# Reading a nanobody interface, edit by edit

We began with two sequences, both numbered sequentially from the first residue shown, so the nanobody's numbers are not a standard antibody scheme.

The target, a DUF2993 domain-containing protein from Sphingomonas, possibly one domain of it: MEGCVLRIVEASWVPWASVTFSGARHRLTLELDESIVAKAWLVALPELELPISGHLVADLQVTMVETADGVVCAGIEALTVEEC

The starting binder, a nanobody: QVQLVESGGGLVQAGDSLRLSCAASGLTDSINAMGWFRQAPGREREFVASISWSGGTTYGTDSVKGRFAISRDNAKNTMYLQMNSLKPEDTAVYYCAALVRITSLTYYTYWGQGTQVTVSS

A model of the two together, with the target as the first chain:
């Protein structure tokens, strides 16, 4: 049975800081082979632990989902905080 | 390499309950999520429920959420699906799936062989 391949195809980050916390804001682009399975995993995506650097993930949002030419592309924004 | 084995299916009557199990073995440290899917004859496979490494849960529809509960026993590397108030339309082969990180940038889906659930009216 053929599985769905999910790839991180683009990732960027910028630092952020407030008077109380510091960390990074990450933007990720994911590519999935189109299938009913791929859509099911996108629904679960906010609960996945993505391989983001050694900070704690404070928030994760799916910002866009597009399907084109047999490929599902998803944008994700993640806010991380530095561990004390 | 991850292997998944489903169990707990069978023939029941409408209104009954069943609990499905999915035992994971092999390199299970790389599993990021597990889920249940189902496929009735002549229909496309559909998402039923999933559970993340952290224990968060997601369901495919509100009807399933109100009747089915997904859970996980990390010590046994086993995921469960408690199915209550079963209806004939729940009749399907139920598949366990695991989303497994294979590189820092790539994930793959592993599938079990499926277990049949048949609900008669």
């Amino acid at each position: 049975m053929e599985g769905c391949v999910l790839r991180i195809v683009e990732a960027s980050w910028v630092p952020w800081a407030s008077v109380t916390f510091s960390g990074a804001r990450h933007r990720l682009t994911l590519e999935l082979d189109e299938s009913i399975v791929a859509k099911a995993w996108l629904v679960a995506l906010p609960e996945l632990e993505l391989p983001i650097s050694g900070h704690l993930v404070a928030d994760l949002q799916v910002t866009m989902v597009e399907t084109a030419d047999g490929v599902v592309c998803a944008g994700i924004e993640a806010l991380t905080v530095e561990e004390c | 390499q991850v292997q998944l084995v489903e169990s707990g299916g069978g023939l029941v009557q409408a209104g009954d309950s069943l609990r499905l199990s999915c035992a994971a073995s092999g390199l299970t440290d790389s599993i990021n999520a597990m889920g249940w899917f189902r496929q009735a004859p002549g229909r496309e496979r559909e998402f039923v429920a999933s559970i993340s490494w952290s224990g968060g849960t997601t369901y495919g529809t509100d009807s399933v959420k109100g009747r089915f509960a997904i859970s996980r026993d990390n010590a046994k590397n086993t995921m469960y699906l408690q199915m209550n108030s079963l209806k004939p339309e729940d009749t399907a082969v139920y598949y366990c799936a695991a989303l497994v990180r294979i590189t820092s940038l790539t994930y793959y889906t592993y599938w079990g062989q499926g277990t049949q659930v048949t609900v008669s009216s």

## The site

Everything here was computed, the structures as well as the outcomes: a model judged how well each interface should hold, and nothing was measured. Whether any of these designs really binds is unknown.

The nanobody sat across three parts of the target. The first was a helix with a greasy face, V37, A40, W41 and V43. The second was a strand, C4 to I8, with M1 to G3 leading into it. The third was a loop, L48 to P51, just after the acidic E47.

Most of the binder's contacts came from CDR3. Its L105, Y107 and T109 made backbone-to-backbone hydrogen bonds with the target's I8, L6 and C4. Its A97 and L99 packed on W41, while Y108 reached G3 and V5. Framework residues F37 and F47 covered the helix, and N32 in CDR1 touched L48.

Each mutant was compared with the baseline, meaning the best design up to that point. A mutant predicted to bind more strongly became the new baseline.

## Y108→D with T109→I

This mutant was predicted to weaken binding, so the baseline stayed. In the baseline, the binder's Y108 packed on the target's G3 and V5 and hydrogen-bonded to G3's backbone. T109 packed on C4 and W41 and hydrogen-bonded to both. The model found no reliable placement for the mutant, so its new contacts could not be read. One likely factor was the swap of a broad aromatic ring for a small, charged aspartate beside V5, but the two edits were not separated.

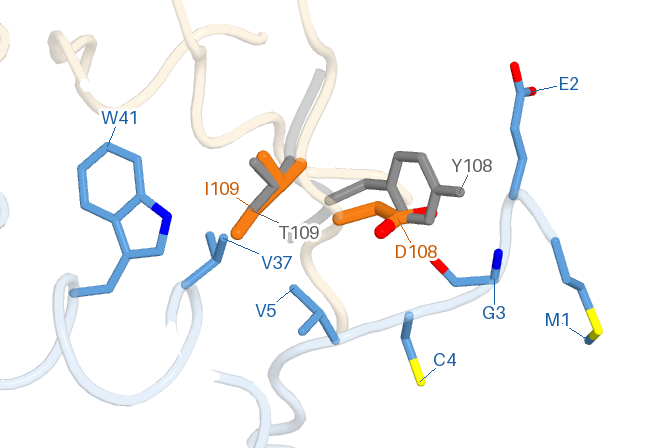
Close-up of Y108→D and T109→I near target residues G3, C4, V5 and W41, with the old side chains in gray, the new ones in orange and the target's residues in blue. Throughout, dashed lines are the polar contacts of just the one model drawn; the text follows the consensus of the predictions, so the two can differ.

## S104→R with L105→W

Together, these CDR3 edits were predicted to strengthen binding, and the mutant became the baseline. At 105, the backbone hydrogen bond to the target's I8 survived, and the side chain now packed on P51 as well as I8. Position 104 still only grazed I8 and P51. The larger aromatic surface of tryptophan probably suited this nonpolar patch, though arginine's share was not isolated.

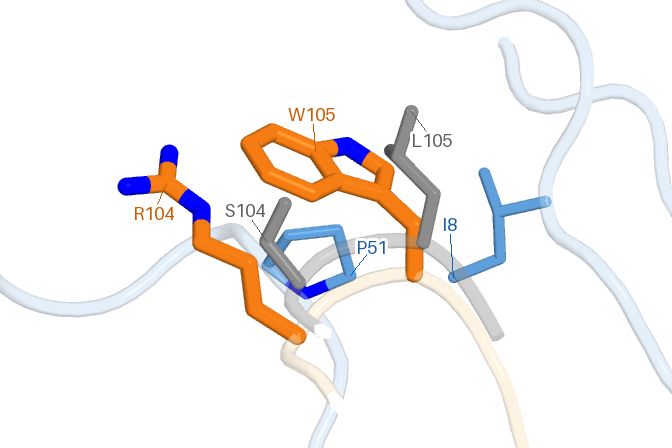
Close-up of L105→W and S104→R beside target residues I8 and P51.

## T106→N

With this single CDR3 edit, binding was predicted to weaken, and the baseline was kept. T106 had made only light contact with the target's V5, L6 and R7; N106 lost the touch on V5. Away from the edit, the binder's R45 no longer packed on M1. Asparagine is more polar than threonine, which may have suited V5 less well, but such small changes explain the result only in part.

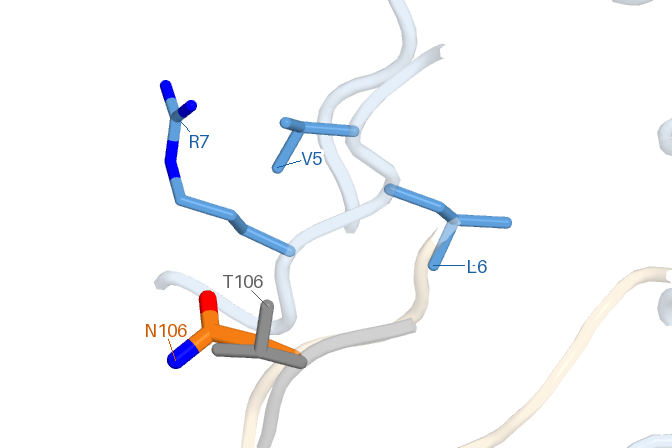
Close-up of T106→N near target residues V5, L6 and R7.

## G35→Q

Here the prediction was a large weakening, and the edit was not carried forward. G35, in CDR1, lay lightly against the target's W41. Glutamine put a long polar side chain where there had been none, and the model could no longer place the binder with any confidence. The likeliest reading is that there was little room for that bulk.

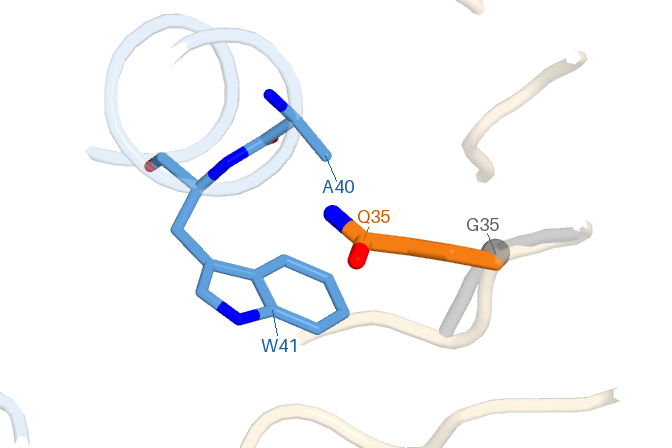
Close-up of G35→Q, with the mutant laid onto the earlier design's pose, beside target residues A40 and W41.

## L99→E

This edit, too, was predicted to weaken binding greatly, leaving the baseline in place. The binder's L99 had packed on the target's W41 and L48, greasy chain against greasy surface. The mutant gave no dependable pose. A negative charge is costly to bury among nonpolar side chains, and that probably accounts for much of the loss.

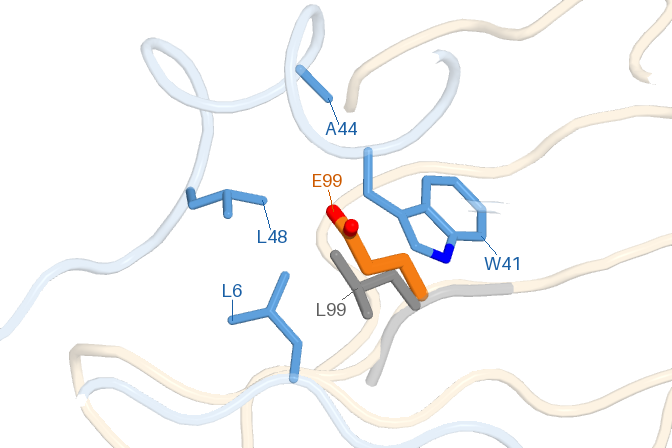
Close-up of L99→E, with the mutant laid onto the earlier design's pose, near target residues L6, W41, A44 and L48.

## S50→T

A small edit in CDR2, this one was predicted to strengthen binding, and T50 entered the baseline. S50 had brushed the target's A40 and V43; T50 brushed those two and W41. Threonine's extra methyl group probably suited the nonpolar helix. Elsewhere on the binder, F37 gained packing on I36, L99 on L6, and Y107 on I8.

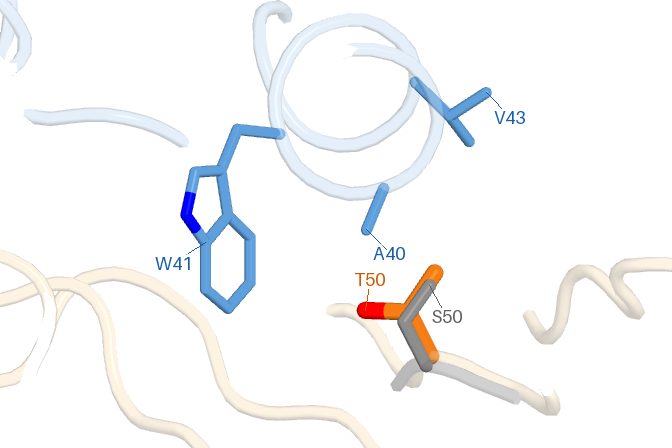
Close-up of S50→T against target residues A40, W41 and V43.

## N32→S with T50→S

The pair was predicted to weaken binding, and the baseline held. N32 had packed on the target's L48 and E49 and hydrogen-bonded to E49's backbone and side chain. S32 kept only faint contact, with A44 and L48. S50 did gain a hydrogen bond to A40's backbone, and S52 new packing on V43 and A44, but L99 lost L48 and Y107 lost I8. Serine is shorter than asparagine, which would explain the lost reach to E49. The share of each edit remained open.

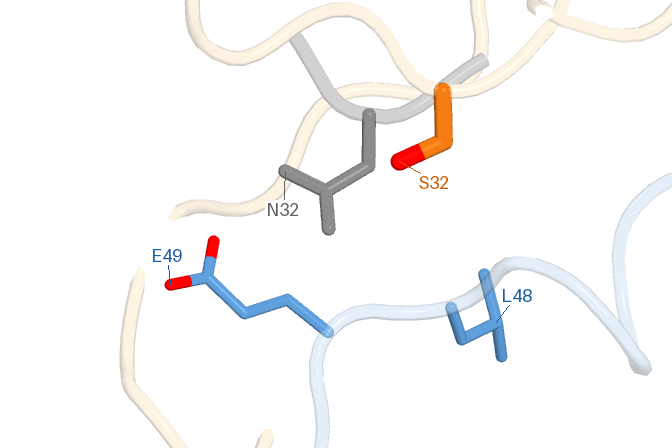
Close-up of N32→S near target residues L48 and E49.

## N32→Y

Tyrosine alone at this position was also predicted to weaken binding, so N32 stayed. Y32 still packed on the target's L48 and E49 and kept a hydrogen bond to E49's side chain, but lost the one to its backbone. L99's packing on L6 and Y107's on I8 disappeared as well. Perhaps the bulkier ring disturbed its neighbors; size alone was evidently not what this spot lacked.

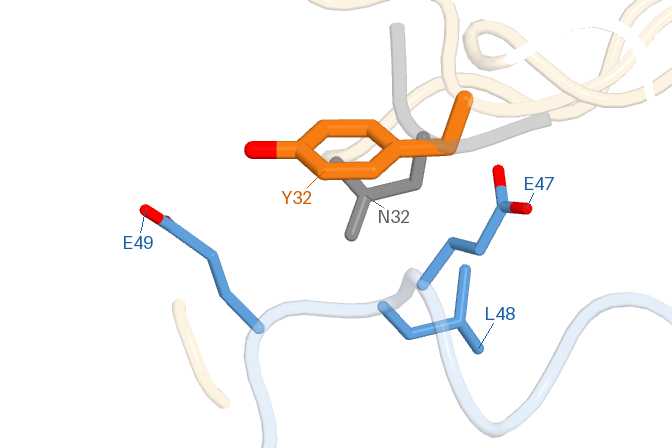
Close-up of N32→Y near target residues E47, L48 and E49.

## L99→I with R104→H

For this pair the prediction was a much weaker binder, and neither edit was kept. L99 had packed on the target's L6, W41 and L48, and R104 on P51. No trustworthy pose emerged for the mutant. Isoleucine is as greasy as leucine and differs mainly in shape, so lost greasiness is not the answer. The contacts did not show which edit did the harm.

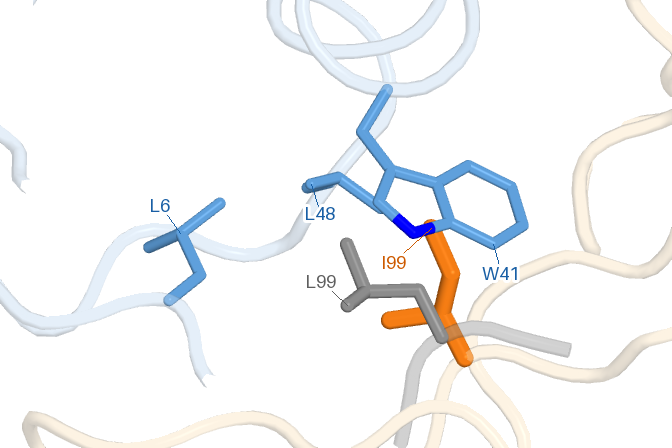
Close-up of L99→I near target residues L6, W41 and L48.

## R101→K with Y108→W

Binding was predicted to weaken, and the baseline remained. R101 had packed on the target's E49 and formed a salt bridge with it; K101 made no lasting contact. W108 kept G3 and V5 but lost C4. The binder's N32 also let go of E49. Losing the pairing of opposite charges at E49 probably hurt, though the tryptophan edit may have contributed.

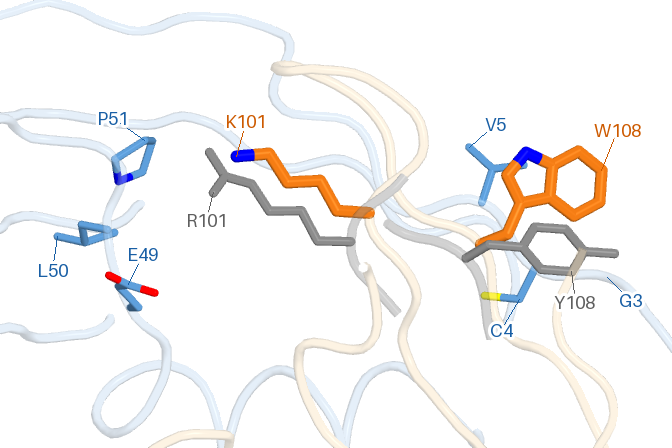
Close-up of Y108→W and R101→K near target residues G3, C4, V5, E49 and P51.

## S52→G with G55→K

These two CDR2 edits were together predicted to strengthen binding, and both joined the baseline. S52 had packed on and hydrogen-bonded to the target's E47; G52 barely met it. K55, where glycine had made no steady contact, now packed on E47 and hydrogen-bonded to it through its backbone. S54, G56 and T57 added hydrogen bonds to E47 too. A positive lysine beside a negative glutamate is a plausible source of the gain, but the edits were not tested apart.

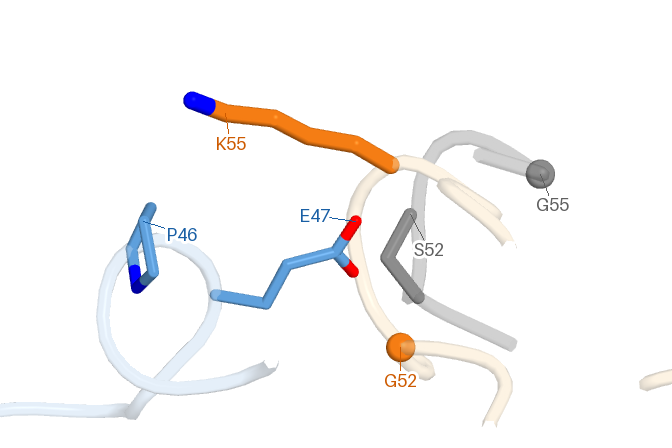
Close-up of G55→K and S52→G, with the old binder laid onto the new pose, near target residues P46 and E47.

## L99→V with Y108→E

This mutant was predicted to weaken binding severely, and the baseline was unchanged. V99 still packed on the target's W41 but lost L6. E108 lost its hydrogen bond and packing at G3, along with V5, and only skimmed C4. S54 also lost side-chain hydrogen bonds to E47. The shorter valine probably covered less nonpolar surface, but the glutamate could account for part of the damage.

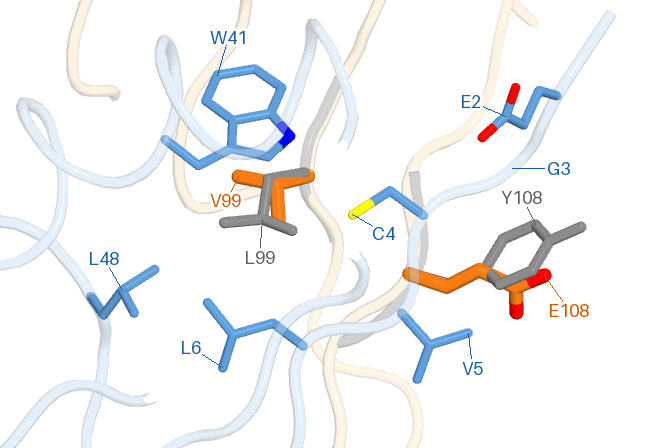
Close-up of Y108→E and L99→V near target residues G3, C4, V5, L6 and W41.

## Y107→F with Y108→N

The outcome was again a predicted weakening, with nothing carried forward. F107 kept the backbone hydrogen bond to the target's L6 and packing on L6 and L48, but lost I8 and the side-chain hydrogen bond to E49's backbone. N108 lost G3 and merely touched C4 and V5. Phenylalanine has no hydroxyl, which fits the loss at E49. How much each edit cost was not resolved.

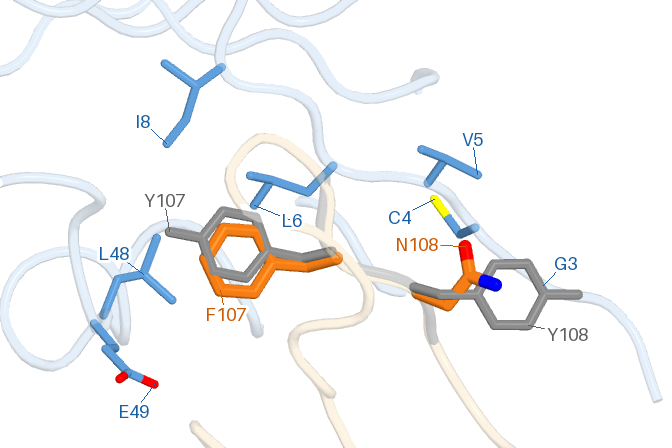
Close-up of Y107→F and Y108→N near target residues G3, V5, L6, I8, L48 and E49.

## L99→F with Y107→I

Predicted binding fell sharply, and the baseline stood. L99 had packed on the target's L6 and W41, while Y107 had spanned L6, I8, L48 and E49. The mutant had no reliable pose. Both replacements were nonpolar, so greasiness alone did not satisfy these positions; the larger ring at 99 may have fitted poorly, but the pairing leaves that unsettled.

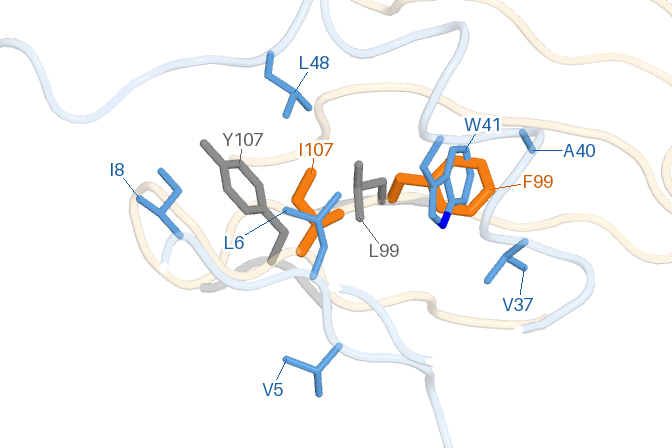
Close-up of Y107→I and L99→F, with the mutant laid onto the earlier design's pose, near target residues L6, I8, W41 and L48.

## T50→I with R101→K

This combination was predicted to weaken binding, and T50 and R101 were retained. I50 kept the target's A40 and V43 and added A44. K101 still packed on E49 and gained a hydrogen bond to its backbone. Yet S54 lost side-chain hydrogen bonds to E47, and L99 lost L6. The local contacts looked no poorer, so any cause probably lay in those knock-on losses.

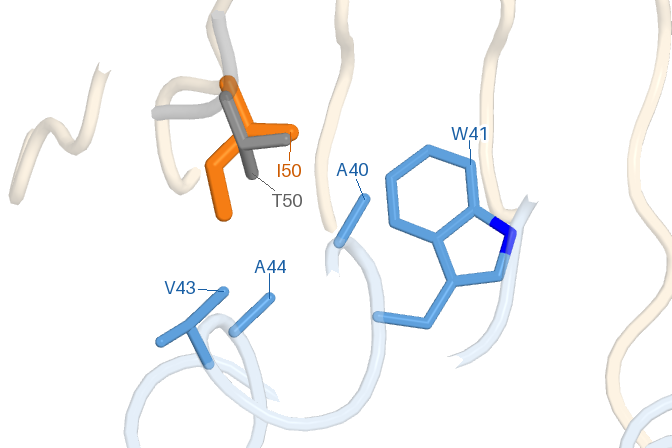
Close-up of T50→I against target residues A40, W41, V43 and A44.

## S30→L with Y107→H

Once more the prediction was weaker binding, and the baseline did not move. S30 had only grazed the target's E49, and L30 made no steady contact. H107 kept the backbone hydrogen bond to L6 and packing on L48, but lost packing on L6 and I8 and the hydrogen bond to E49's backbone. Histidine's smaller, more polar ring probably covered those nonpolar residues less well, with leucine's effect unseparated.

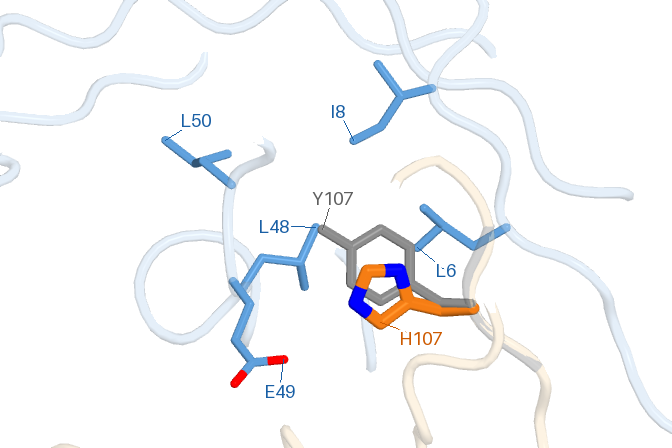
Close-up of Y107→H near target residues L6, I8, L48 and E49.

## S54→G with Y108→L

The pair was predicted to leave binding about the same, so it was not adopted. G54 kept its backbone hydrogen bond to the target's E47 but lost those made by the serine side chain. L108 still packed on G3, without the hydrogen bond there or the contact with V5. Either those contacts counted for little, or one edit offset the other.

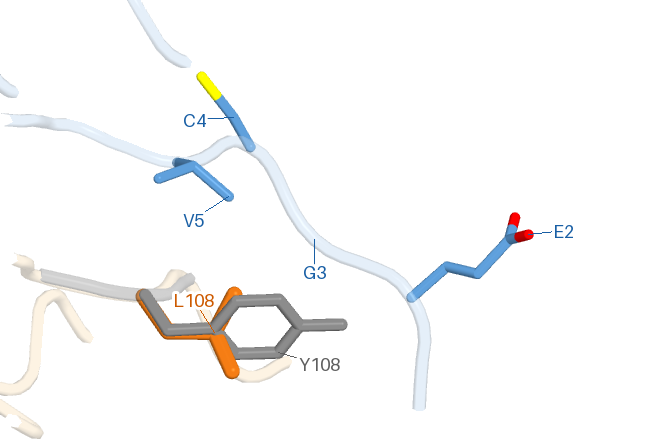
Close-up of Y108→L near target residues G3, C4 and V5.

## Y59→F

No real change in binding was predicted for this edit, and Y59 remained. The binder's Y59 had packed on the target's V43; F59 did the same and added K39. Removing the hydroxyl made little difference, presumably because the ring supplied the useful contact.

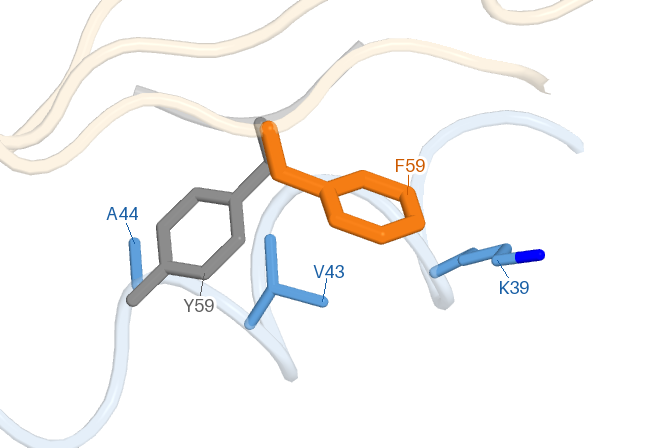
Close-up of Y59→F near target residues K39 and V43.

## The final design

The overall best was the baseline formed by S52→G with G55→K, which also carried S104→R, L105→W and S50→T. It was predicted to bind far more strongly than the starting design, though the model was only moderately confident of the interface.

The final binder: QVQLVESGGGLVQAGDSLRLSCAASGLTDSINAMGWFRQAPGREREFVATIGWSKGTTYGTDSVKGRFAISRDNAKNTMYLQMNSLKPEDTAVYYCAALVRITRWTYYTYWGQGTQVTVSS

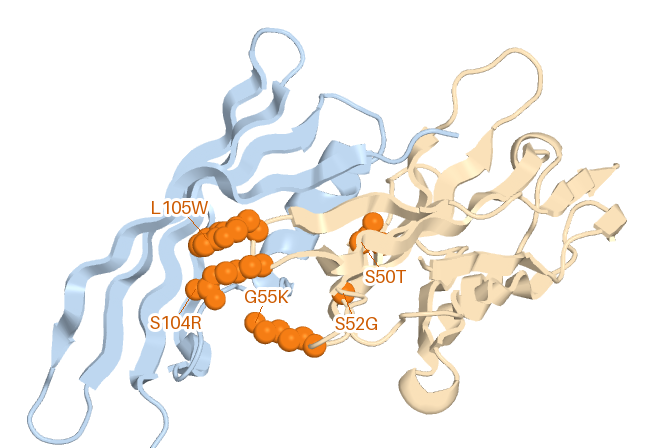
The whole final complex, with the target in pale blue, the binder in pale orange and the side chains that differ from the start as orange spheres.

## What this target wants from a binder

The predictions favored a greasy center with polar and charged contacts around it. At the center was the binder's L99, against the target's W41 and L6. Glutamate there was heavily penalized on its own; isoleucine, valine and phenylalanine also did badly, though always alongside another edit. Leucine is the safe choice. Next to W41, G35 should stay small, judging by the glutamine mutant.

Along the target's strand, the predictions favored keeping the backbone pairing of 105, 107 and 109 and choosing side chains to suit. Tryptophan at 105 came with a gain over I8 and P51. Tyrosine at 107 looked better than phenylalanine, isoleucine or histidine, but none of those was tested alone. Position 108 is less certain: aspartate, glutamate, asparagine and tryptophan all appeared in weaker mutants, while leucine appeared in one that held level.

At the edges, asparagine suited 32, where tyrosine alone was worse. Threonine suited 50, where it beat serine directly; isoleucine's poorer showing came with a second edit. The acidic E47 and E49 favored positive or hydrogen-bonding partners: lysine at 55, in a paired gain, and arginine at 101, where both lysine mutants were weaker but neither was a clean test.

What to avoid, then, is charge at the greasy center, bulk beside W41, and the assumption that more contacts near an edit mean a better binder.